Biochemist: The target is a globin from Micromonospora: MSVQEVVGQWLRLVVADAELSPYLIGVDLERLGAHLAAGLAAAVDGQPATDPWRGFGLSEEQHRRVVDYLAGVLWALDEPDDRIARARRAFAGEVGA

The starting binder is a nanobody: QVQLQESGGGLVQPGGSLRLSCAASGFTIRYVNMYWVRQAPEKGLEWVSTIRGRSGKKYYKDSVKGRFTVSRDNAKNTLYLQMNSLKPEDAAQYYCAAIIVTPNGIRNYRGQGTQVTVSS

The two are predicted to dock like this:
């Protein structure tokens, strides 16, 4: 499954989440999807990645749940644990990024 | 082509009531999560309320709970927001919005808005 297809599934889960989906109102979702795909591709290649979710004003718990959705998509695709861990770190929302 | 048209805004005194409407075309609101958001001058969009497509379950920002009621008439393809006990901080441009999932992607739609003004 392509990185673009993974991000598509990721965003579908976020849209279905009643607490998270309001953050997507007024957002250029095609542009967000492209930025997420670029970040994911960079992360799995071991490159520095930018986390597009940082500017959304999510709480720590909400941000963690967004990342959990990504991990769930990758897990369902039988991706290796170390690849899933790299993806999680890329989107962790850490201070000083 | 998806269109959303809000109406029902106006000038009201504190404690007053307004009912906003959002006429939708180009999709069936029954199967789509619908949202009310608002924007005050020089502020970002603020979420107000959600009604989920299939279930019809309703969600509200804490500051409007008990004062605002979201509803819909699926036969008229129209979303509503009943606003009671209005406060000055509720003054804003109000928009209805939809996020529509298609096989080709996820699309964000919002109307032109309707102005709610609360004055002493």
């Amino acid at each position: 499954m392509s990185v673009q297809e993974v991000v598509g599934q990721w965003l579908r889960l976020v849209v279905a989440d009643a607490e998270l989906s309001p953050y997507l109102i007024g957002v250029d979702l095609e542009r967000l999807g492209a930025h997420l795909a670029a970040g994911l591709a960079a992360a799995v290649d071991g490159q520095p990645a930018t986390d597009p979710w940082r500017g959304f004003g999510l709480s720590e718990e909400q941000h963690r749940r967004v990342v959990d959705y990504l991990a769930g998509v990758l897990w369902a695709l039988d991706e290796p644990d170390d690849r899933i861990a790299r993806a999680r770190r890329a989107f962790a929302g850490e201070v000083g990024a | 082509q998806v269109q959303l048209q809000e109406s029902g805004g106006g000038l009201v005194q504190p404690g007053g009531s307004l009912r906003l409407s959002c006429a939708a075309s180009g999709f069936t609101i029954r199967y789509v999560n619908m949202y009310w958001v608002r924007q005050a001058p020089e502020k970002g969009l603020e979420w107000v309320s959600t009604i989920r497509g299939r279930s019809g379950k309703k969600y509200y920002k804490d500051s409007v709970k008990g004062r605002f009621t979201v509803s819909r008439d699926n036969a008229k393809n129209t979303l509503y927001l009943q606003m009671n006990s209005l406060k000055p901080e509720d003054a804003a441009q109000y928009y209805c919005a939809a996020i529509i999932v298609t096989p080709n992607g996820i699309r964000n739609y919002r109307g032109q808005g309707t102005q709610v003004t609360v004055s002493s």

Where do they meet?

Structural biologist: Numbering sequentially along each chain, the site runs from Gly8 to Glu30 of the globin. It includes helical residues such as Arg12, Val15, Ser21 and Pro22, with loop residues at Ala18 and Ile25 to Val27. All three nanobody CDRs contribute, along with framework Val37 and Trp47. The structures and binding effects are all computed, not measured.

Biochemist: What happens with the nanobody mutant p.Tyr59Phe/p.Ile106Val?

Structural biologist: Tyr59 in CDR2 rests on target Ala18, and Ile106 in CDR3 sits among target Leu11, Arg12, Val15 and Leu29. The pair is predicted to impair binding severely. No reliable pose emerges, so I cannot say whether the missing hydroxyl or the missing methyl matters more.

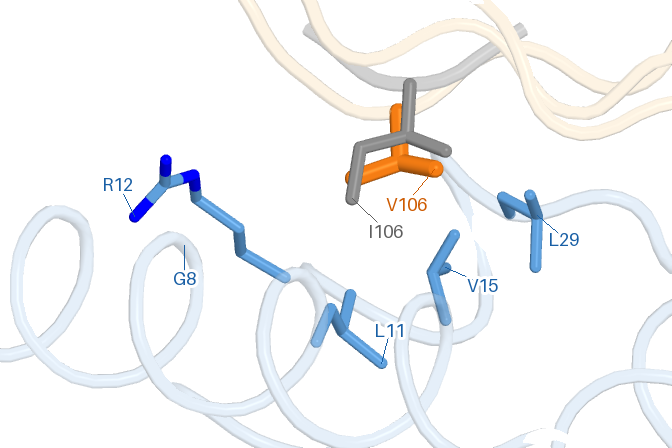
The p.Ile106Val site with target Gly8, Leu11, Arg12, Val15 and Leu29, showing the old side chain in gray, the new in orange and target residues in blue. Throughout, dashed lines are the polar contacts of just the one model drawn; the description keeps to bonds found in a majority of the models.

Biochemist: And p.Tyr35Trp/p.Asn108Ser?

Structural biologist: Tyr35 in CDR1 hydrogen-bonds to target Ser21 and lies against it, Pro22 and Ile25. Asn108 in CDR3 bonds to the target backbone at Leu24, Gly26 and Val27. This mutant is predicted to impair binding greatly. Its placement is uncertain, and the two mutations' effects cannot be separated here.

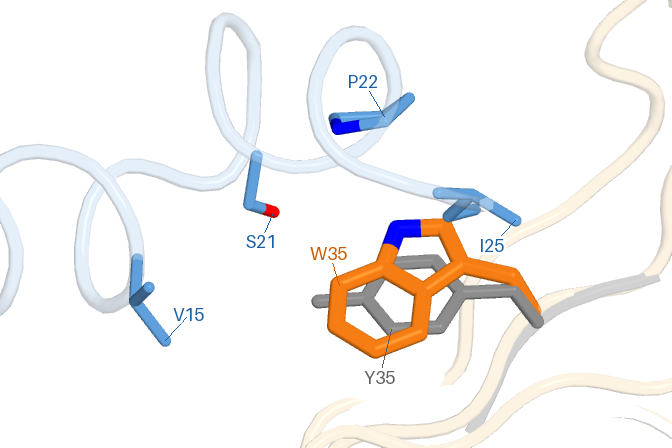
The p.Tyr35Trp mutation, overlaid on the earlier pose, with target Val15, Ser21, Pro22 and Ile25.

Biochemist: What about p.Arg52Phe?

Structural biologist: Arg52 in CDR2 hydrogen-bonds to the backbone of target Ala16 and touches Ala18. Phenylalanine is predicted to improve binding, making this the running best. The ring contacts both alanines, which suggests that this small nonpolar patch suits a hydrophobic side chain better than a charged one.

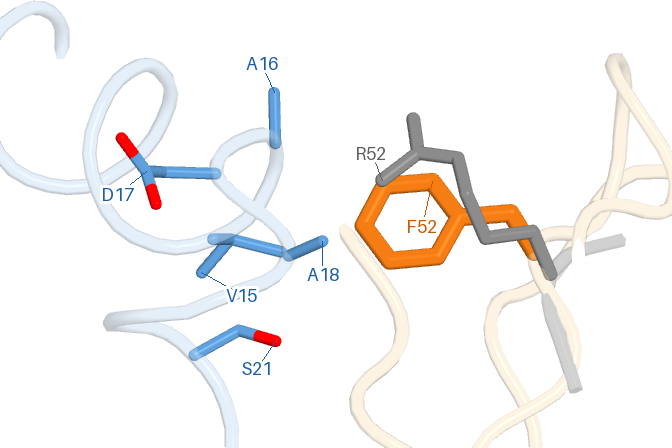
The p.Arg52Phe site beside target Ala16, Asp17 and Ala18.

Biochemist: On that background, what does p.Lys58Thr do?

Structural biologist: Lys58 in CDR2 has no persistent partner on the target. Predicted binding is essentially unchanged, and the mutation is not kept. Threonine finds no partner either.

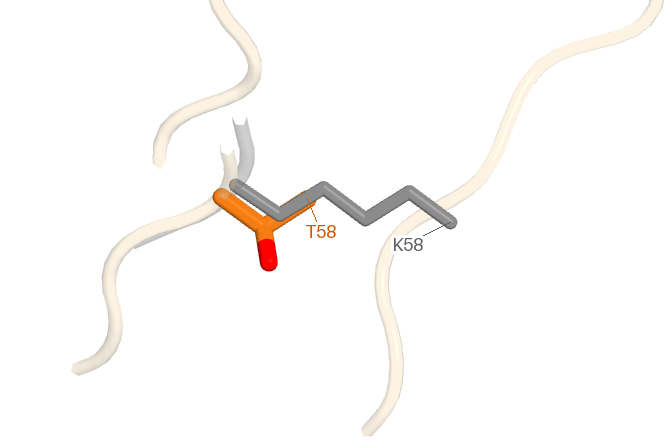
The p.Lys58Thr site, with no target residue near enough to show.

Biochemist: How does p.Tyr35Leu/p.Asn108Val fare?

Structural biologist: In the running best, Tyr35 bonds to target Ser21 and touches Pro22 and Ile25, while Asn108 bonds to the backbone of target Leu24 and Val27 and touches Ile25. Replacing both is predicted to impair binding sharply, with no dependable pose. Neither new side chain can hydrogen-bond, which may be the reason.

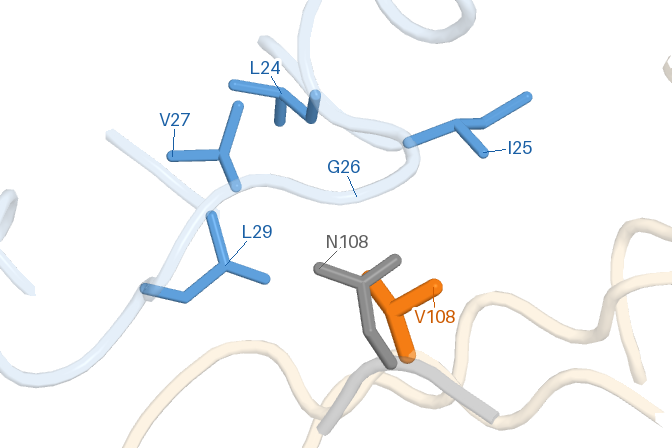
The p.Asn108Val mutation, overlaid on the earlier pose, with target Leu24 to Val27 and Leu29.

Biochemist: And p.Tyr35Trp alone?

Structural biologist: This replaces only the tyrosine facing target Ser21, Pro22 and Ile25. Even alone, it is predicted to impair binding severely, and the complex is again poorly defined. Tryptophan is bulkier and lacks the hydroxyl, so an aromatic ring apparently is not enough. This mutation could account for the earlier result with p.Asn108Ser.

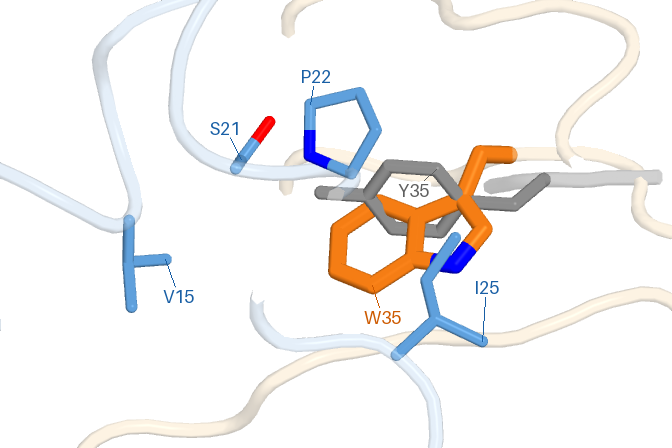
The p.Tyr35Trp site among target Val15, Ser21, Pro22 and Ile25.

Biochemist: What about p.Ile106Val/p.Asn108Tyr?

Structural biologist: Ile106 contacts target Leu11, Arg12, Val15 and Leu29, and Asn108 holds the backbone of target Leu24 and Val27. Together the mutations are predicted to impair binding greatly. Val106 reaches only target Leu29, while Tyr108 leans on target Ile25 and Gly26 without those hydrogen bonds. Both losses may contribute.

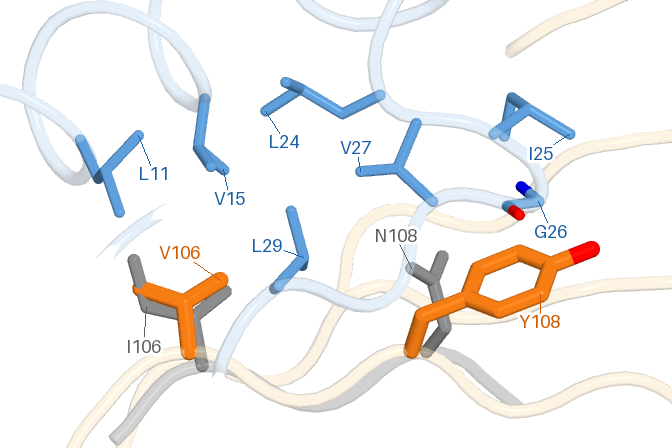
The p.Ile106Val/p.Asn108Tyr sites with target Leu11, Val15, Leu24 to Val27 and Leu29.

Biochemist: How does p.Asn108Tyr behave by itself?

Structural biologist: The same backbone-binding asparagine goes, but Ile106 stays. This is predicted to impair binding, though less than the double mutant. Tyrosine again rests on target Ile25 and Gly26, probably a poor exchange for hydrogen bonds. The comparison suggests that shortening binder Ile106 carries its own cost.

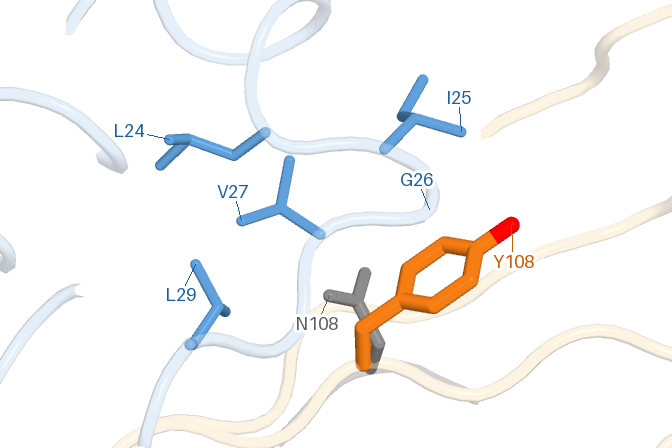
The p.Asn108Tyr site with target Leu24 to Val27 and Leu29.

Biochemist: And p.Pro103Gln?

Structural biologist: Pro103 in CDR3 only grazes target Arg12. Binding is predicted to stay about the same, so proline remains. Glutamine makes no lasting contact, and there seems to be little side-chain interaction to lose.

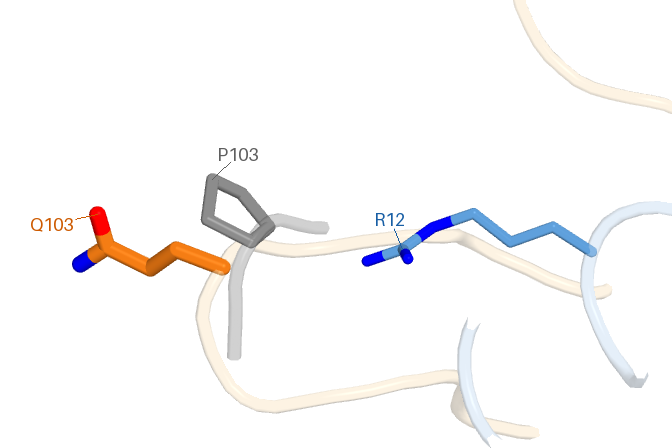
The p.Pro103Gln site with target Arg12.

Biochemist: What does p.Phe52Leu do?

Structural biologist: Phe52 covers target Ala16 and Ala18. The prediction is little change in binding, and phenylalanine stays. Leucine contacts only Ala18, so nonpolar character may matter more here than the ring itself.

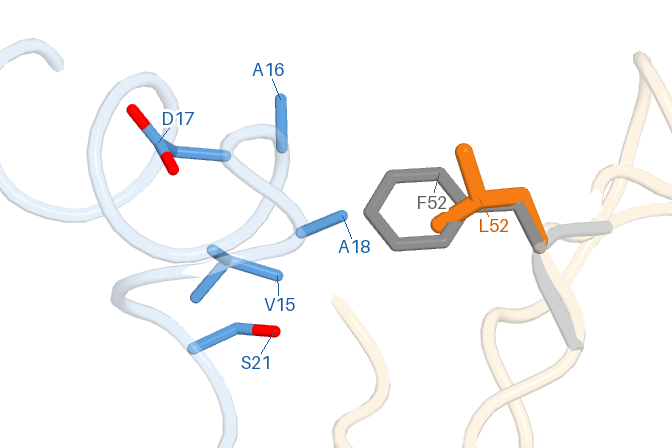
The p.Phe52Leu site beside target Ala16, Asp17 and Ala18.

Biochemist: And p.Asn108Ser by itself?

Structural biologist: Asn108 bonds to the backbone of target Leu24 and Val27 and touches Ile25. Serine is predicted to improve binding and joins Phe52 in the running best. It bonds to the backbone of target Gly26 instead. Given the tyrosine result, I infer that a small polar group fits this loop most comfortably. A useful mutation can evidently be masked by a damaging partner, here p.Tyr35Trp.

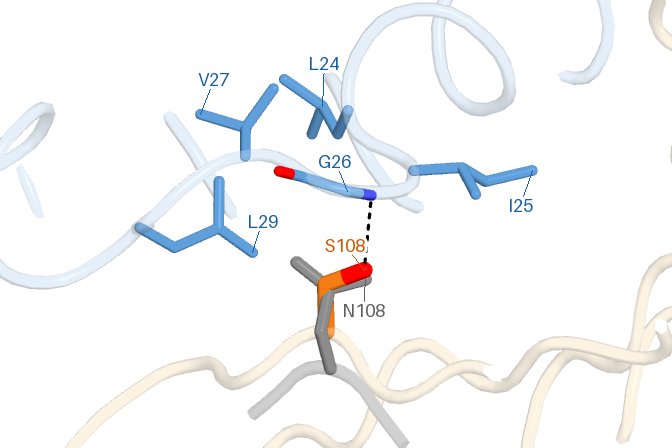
The p.Asn108Ser site with target Leu24 to Val27 and Leu29.

Biochemist: How about p.Tyr59Met?

Structural biologist: Tyr59 lies against target Ala18. Methionine is predicted to impair binding severely. It still touches Ala18, while binder Phe52 loses target Ala16 and binder Ile99 gains target Ile25. The tyrosine may help seat CDR2, but these small shifts do not readily explain so large an effect.

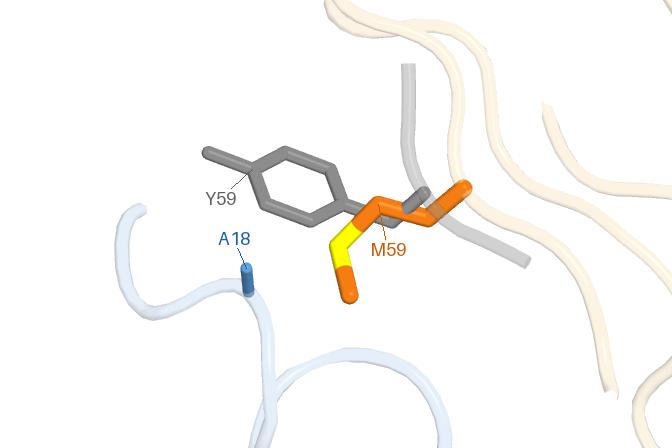
The p.Tyr59Met site with target Ala18.

Biochemist: What does p.Lys58Thr do with Ser108 in place?

Structural biologist: Lys58 still has no stable contact with the globin. The mutation is predicted to be neutral and is left out. Threonine does not engage the target either.

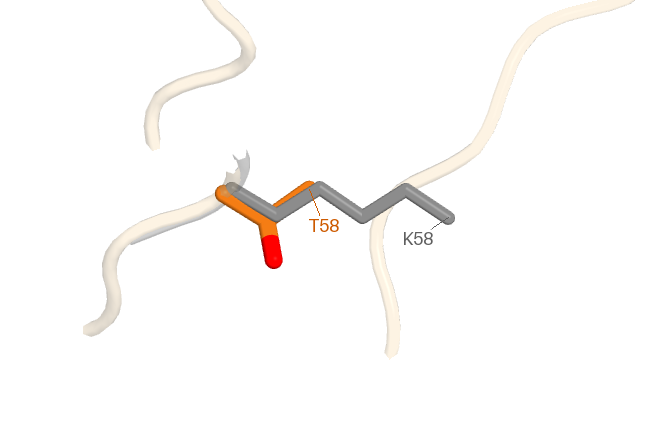
The p.Lys58Thr site, with no target residue in drawing range.

Biochemist: And p.Thr50Met/p.Ile106Gln?

Structural biologist: Thr50 in CDR2 just brushes target Pro22, and Ile106 occupies the patch of target Leu11, Arg12, Val15 and Leu29. This mutant is predicted to impair binding greatly. Met50 contacts target Ala18 and Pro22, while Gln106 trades the patch for a hydrogen bond to the backbone of target Gly8. Lost hydrophobic packing is a plausible cause, although the methionine could also be responsible.

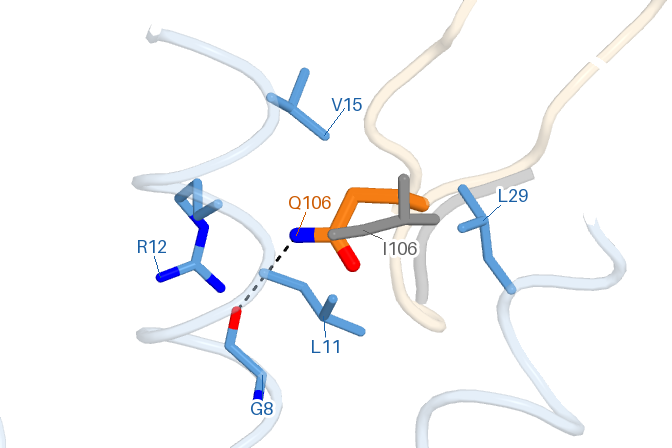
The p.Ile106Gln site with target Gly8, Leu11, Arg12, Val15 and Leu29.

Biochemist: What about p.Val32Ala/p.Gly105Ser?

Structural biologist: Neither Val32 in CDR1 nor Gly105 in CDR3 consistently touches the target. The pair is predicted to improve binding, and both enter the running best. Ala32 makes no steady contact, and Ser105 only skims target Arg12. Elsewhere, the backbone of binder Pro103 gains a hydrogen bond to target Arg12, and binder Ser108 gains one to the backbone of target Leu24. Binder Val37 loses target Ile25, and binder Ile106 loses target Val15. The loops may settle differently, but neither mutation can be credited alone.

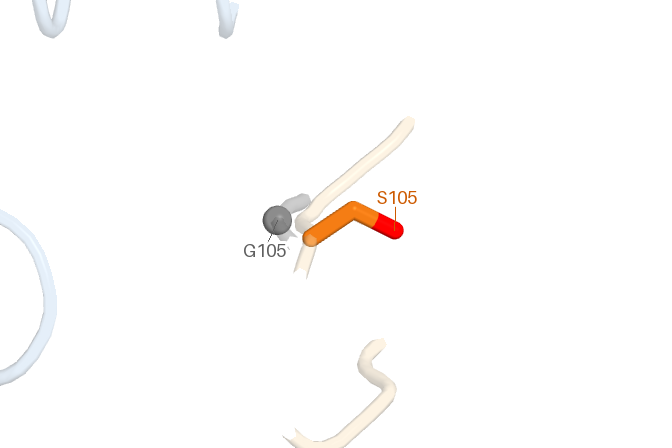
The p.Gly105Ser site, with no target residue close enough to draw.

Biochemist: How does p.Tyr35Glu/p.Tyr59Arg fare?

Structural biologist: Tyr35 bonds to target Ser21 and lies against it, Pro22 and Ile25, while Tyr59 meets target Ala18. Exchanging both is predicted to impair binding drastically. No trustworthy pose results, perhaps because charged groups suit these largely nonpolar surfaces poorly.

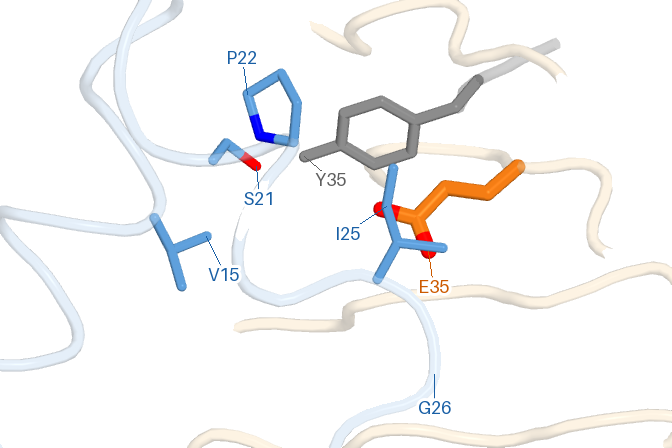
The p.Tyr35Glu site with target Val15, Ser21, Pro22, Ile25 and Gly26.

Biochemist: And p.Asn104Asp?

Structural biologist: Asn104 in CDR3 makes glancing contact with target Arg12. No appreciable change in binding is predicted, so asparagine stays. Aspartate's contact is equally marginal, suggesting that an opposite charge nearby is not enough to make a useful salt bridge.

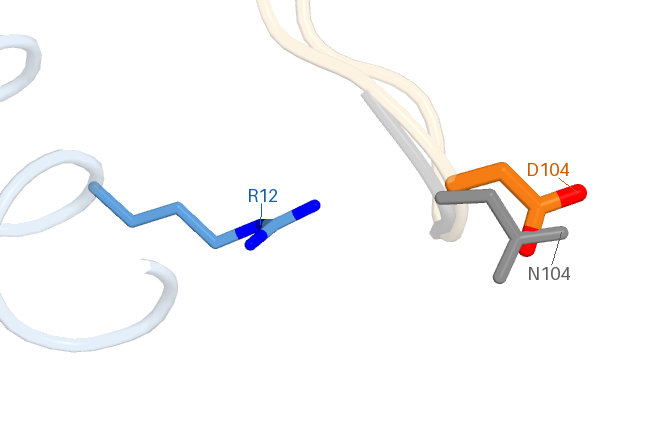
The p.Asn104Asp site with target Arg12.

Biochemist: What about p.Lys58Thr in the present running best?

Structural biologist: Lys58 remains without a regular target partner. Predicted binding again holds level, and lysine is retained. Threonine also lacks a partner, consistent with a position outside the interface.

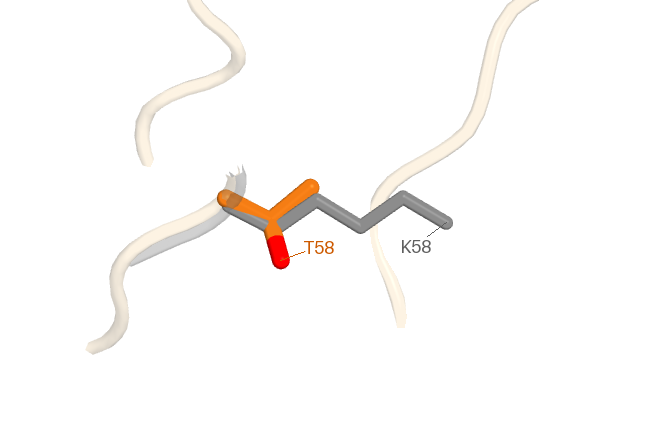
The p.Lys58Thr site, with no target residue near enough to appear.

Biochemist: Which design comes out best overall?

Structural biologist: The one carrying p.Val32Ala/p.Arg52Phe/p.Gly105Ser/p.Asn108Ser: QVQLQESGGGLVQPGGSLRLSCAASGFTIRYANMYWVRQAPEKGLEWVSTIFGRSGKKYYKDSVKGRFTVSRDNAKNTLYLQMNSLKPEDAAQYYCAAIIVTPNSIRSYRGQGTQVTVSS

Together these mutations are predicted to improve binding greatly over the start, and the interface is modelled with confidence.

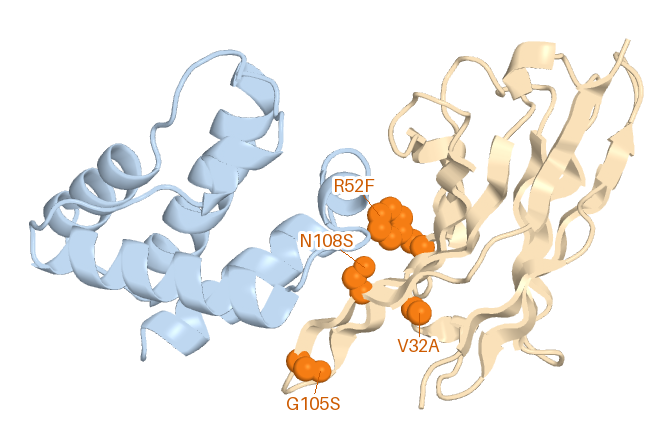
The whole final complex, with the target pale blue, the binder pale orange and side chains that differ from the start as orange spheres.

Biochemist: So what does this target want from a binder?

Structural biologist: The predictions favor nonpolar packing combined with well-placed hydrogen bonds. On the binder, that means tyrosine at 35 against target Ser21, Pro22 and Ile25, and tyrosine at 59 over target Ala18. They favor a hydrophobic residue at 52, phenylalanine or leucine, beside that same alanine. Position 106 does best with isoleucine reaching target Leu11, Arg12 and Leu29, and position 108 with a small polar serine bonding to the backbone of target Leu24 and Gly26. Binder Ala32 and Ser105 are favored as a pair.

In the final model, the backbone of binder Thr102 and Pro103 also bonds to target Arg12, and binder Arg107 forms a salt bridge with target Glu30. Binder Asn33 bonds to the backbone of target Val15, and binder Trp47, Ala97, Ile99 and Val101 add packing, though the worth of these contacts is untested.

The substitutions at binder positions 58, 103 and 104 make little predicted difference. The predictions argue against replacing either tyrosine or putting a bulky ring at 108 and, on evidence from double mutants only, against making 106 shorter or polar.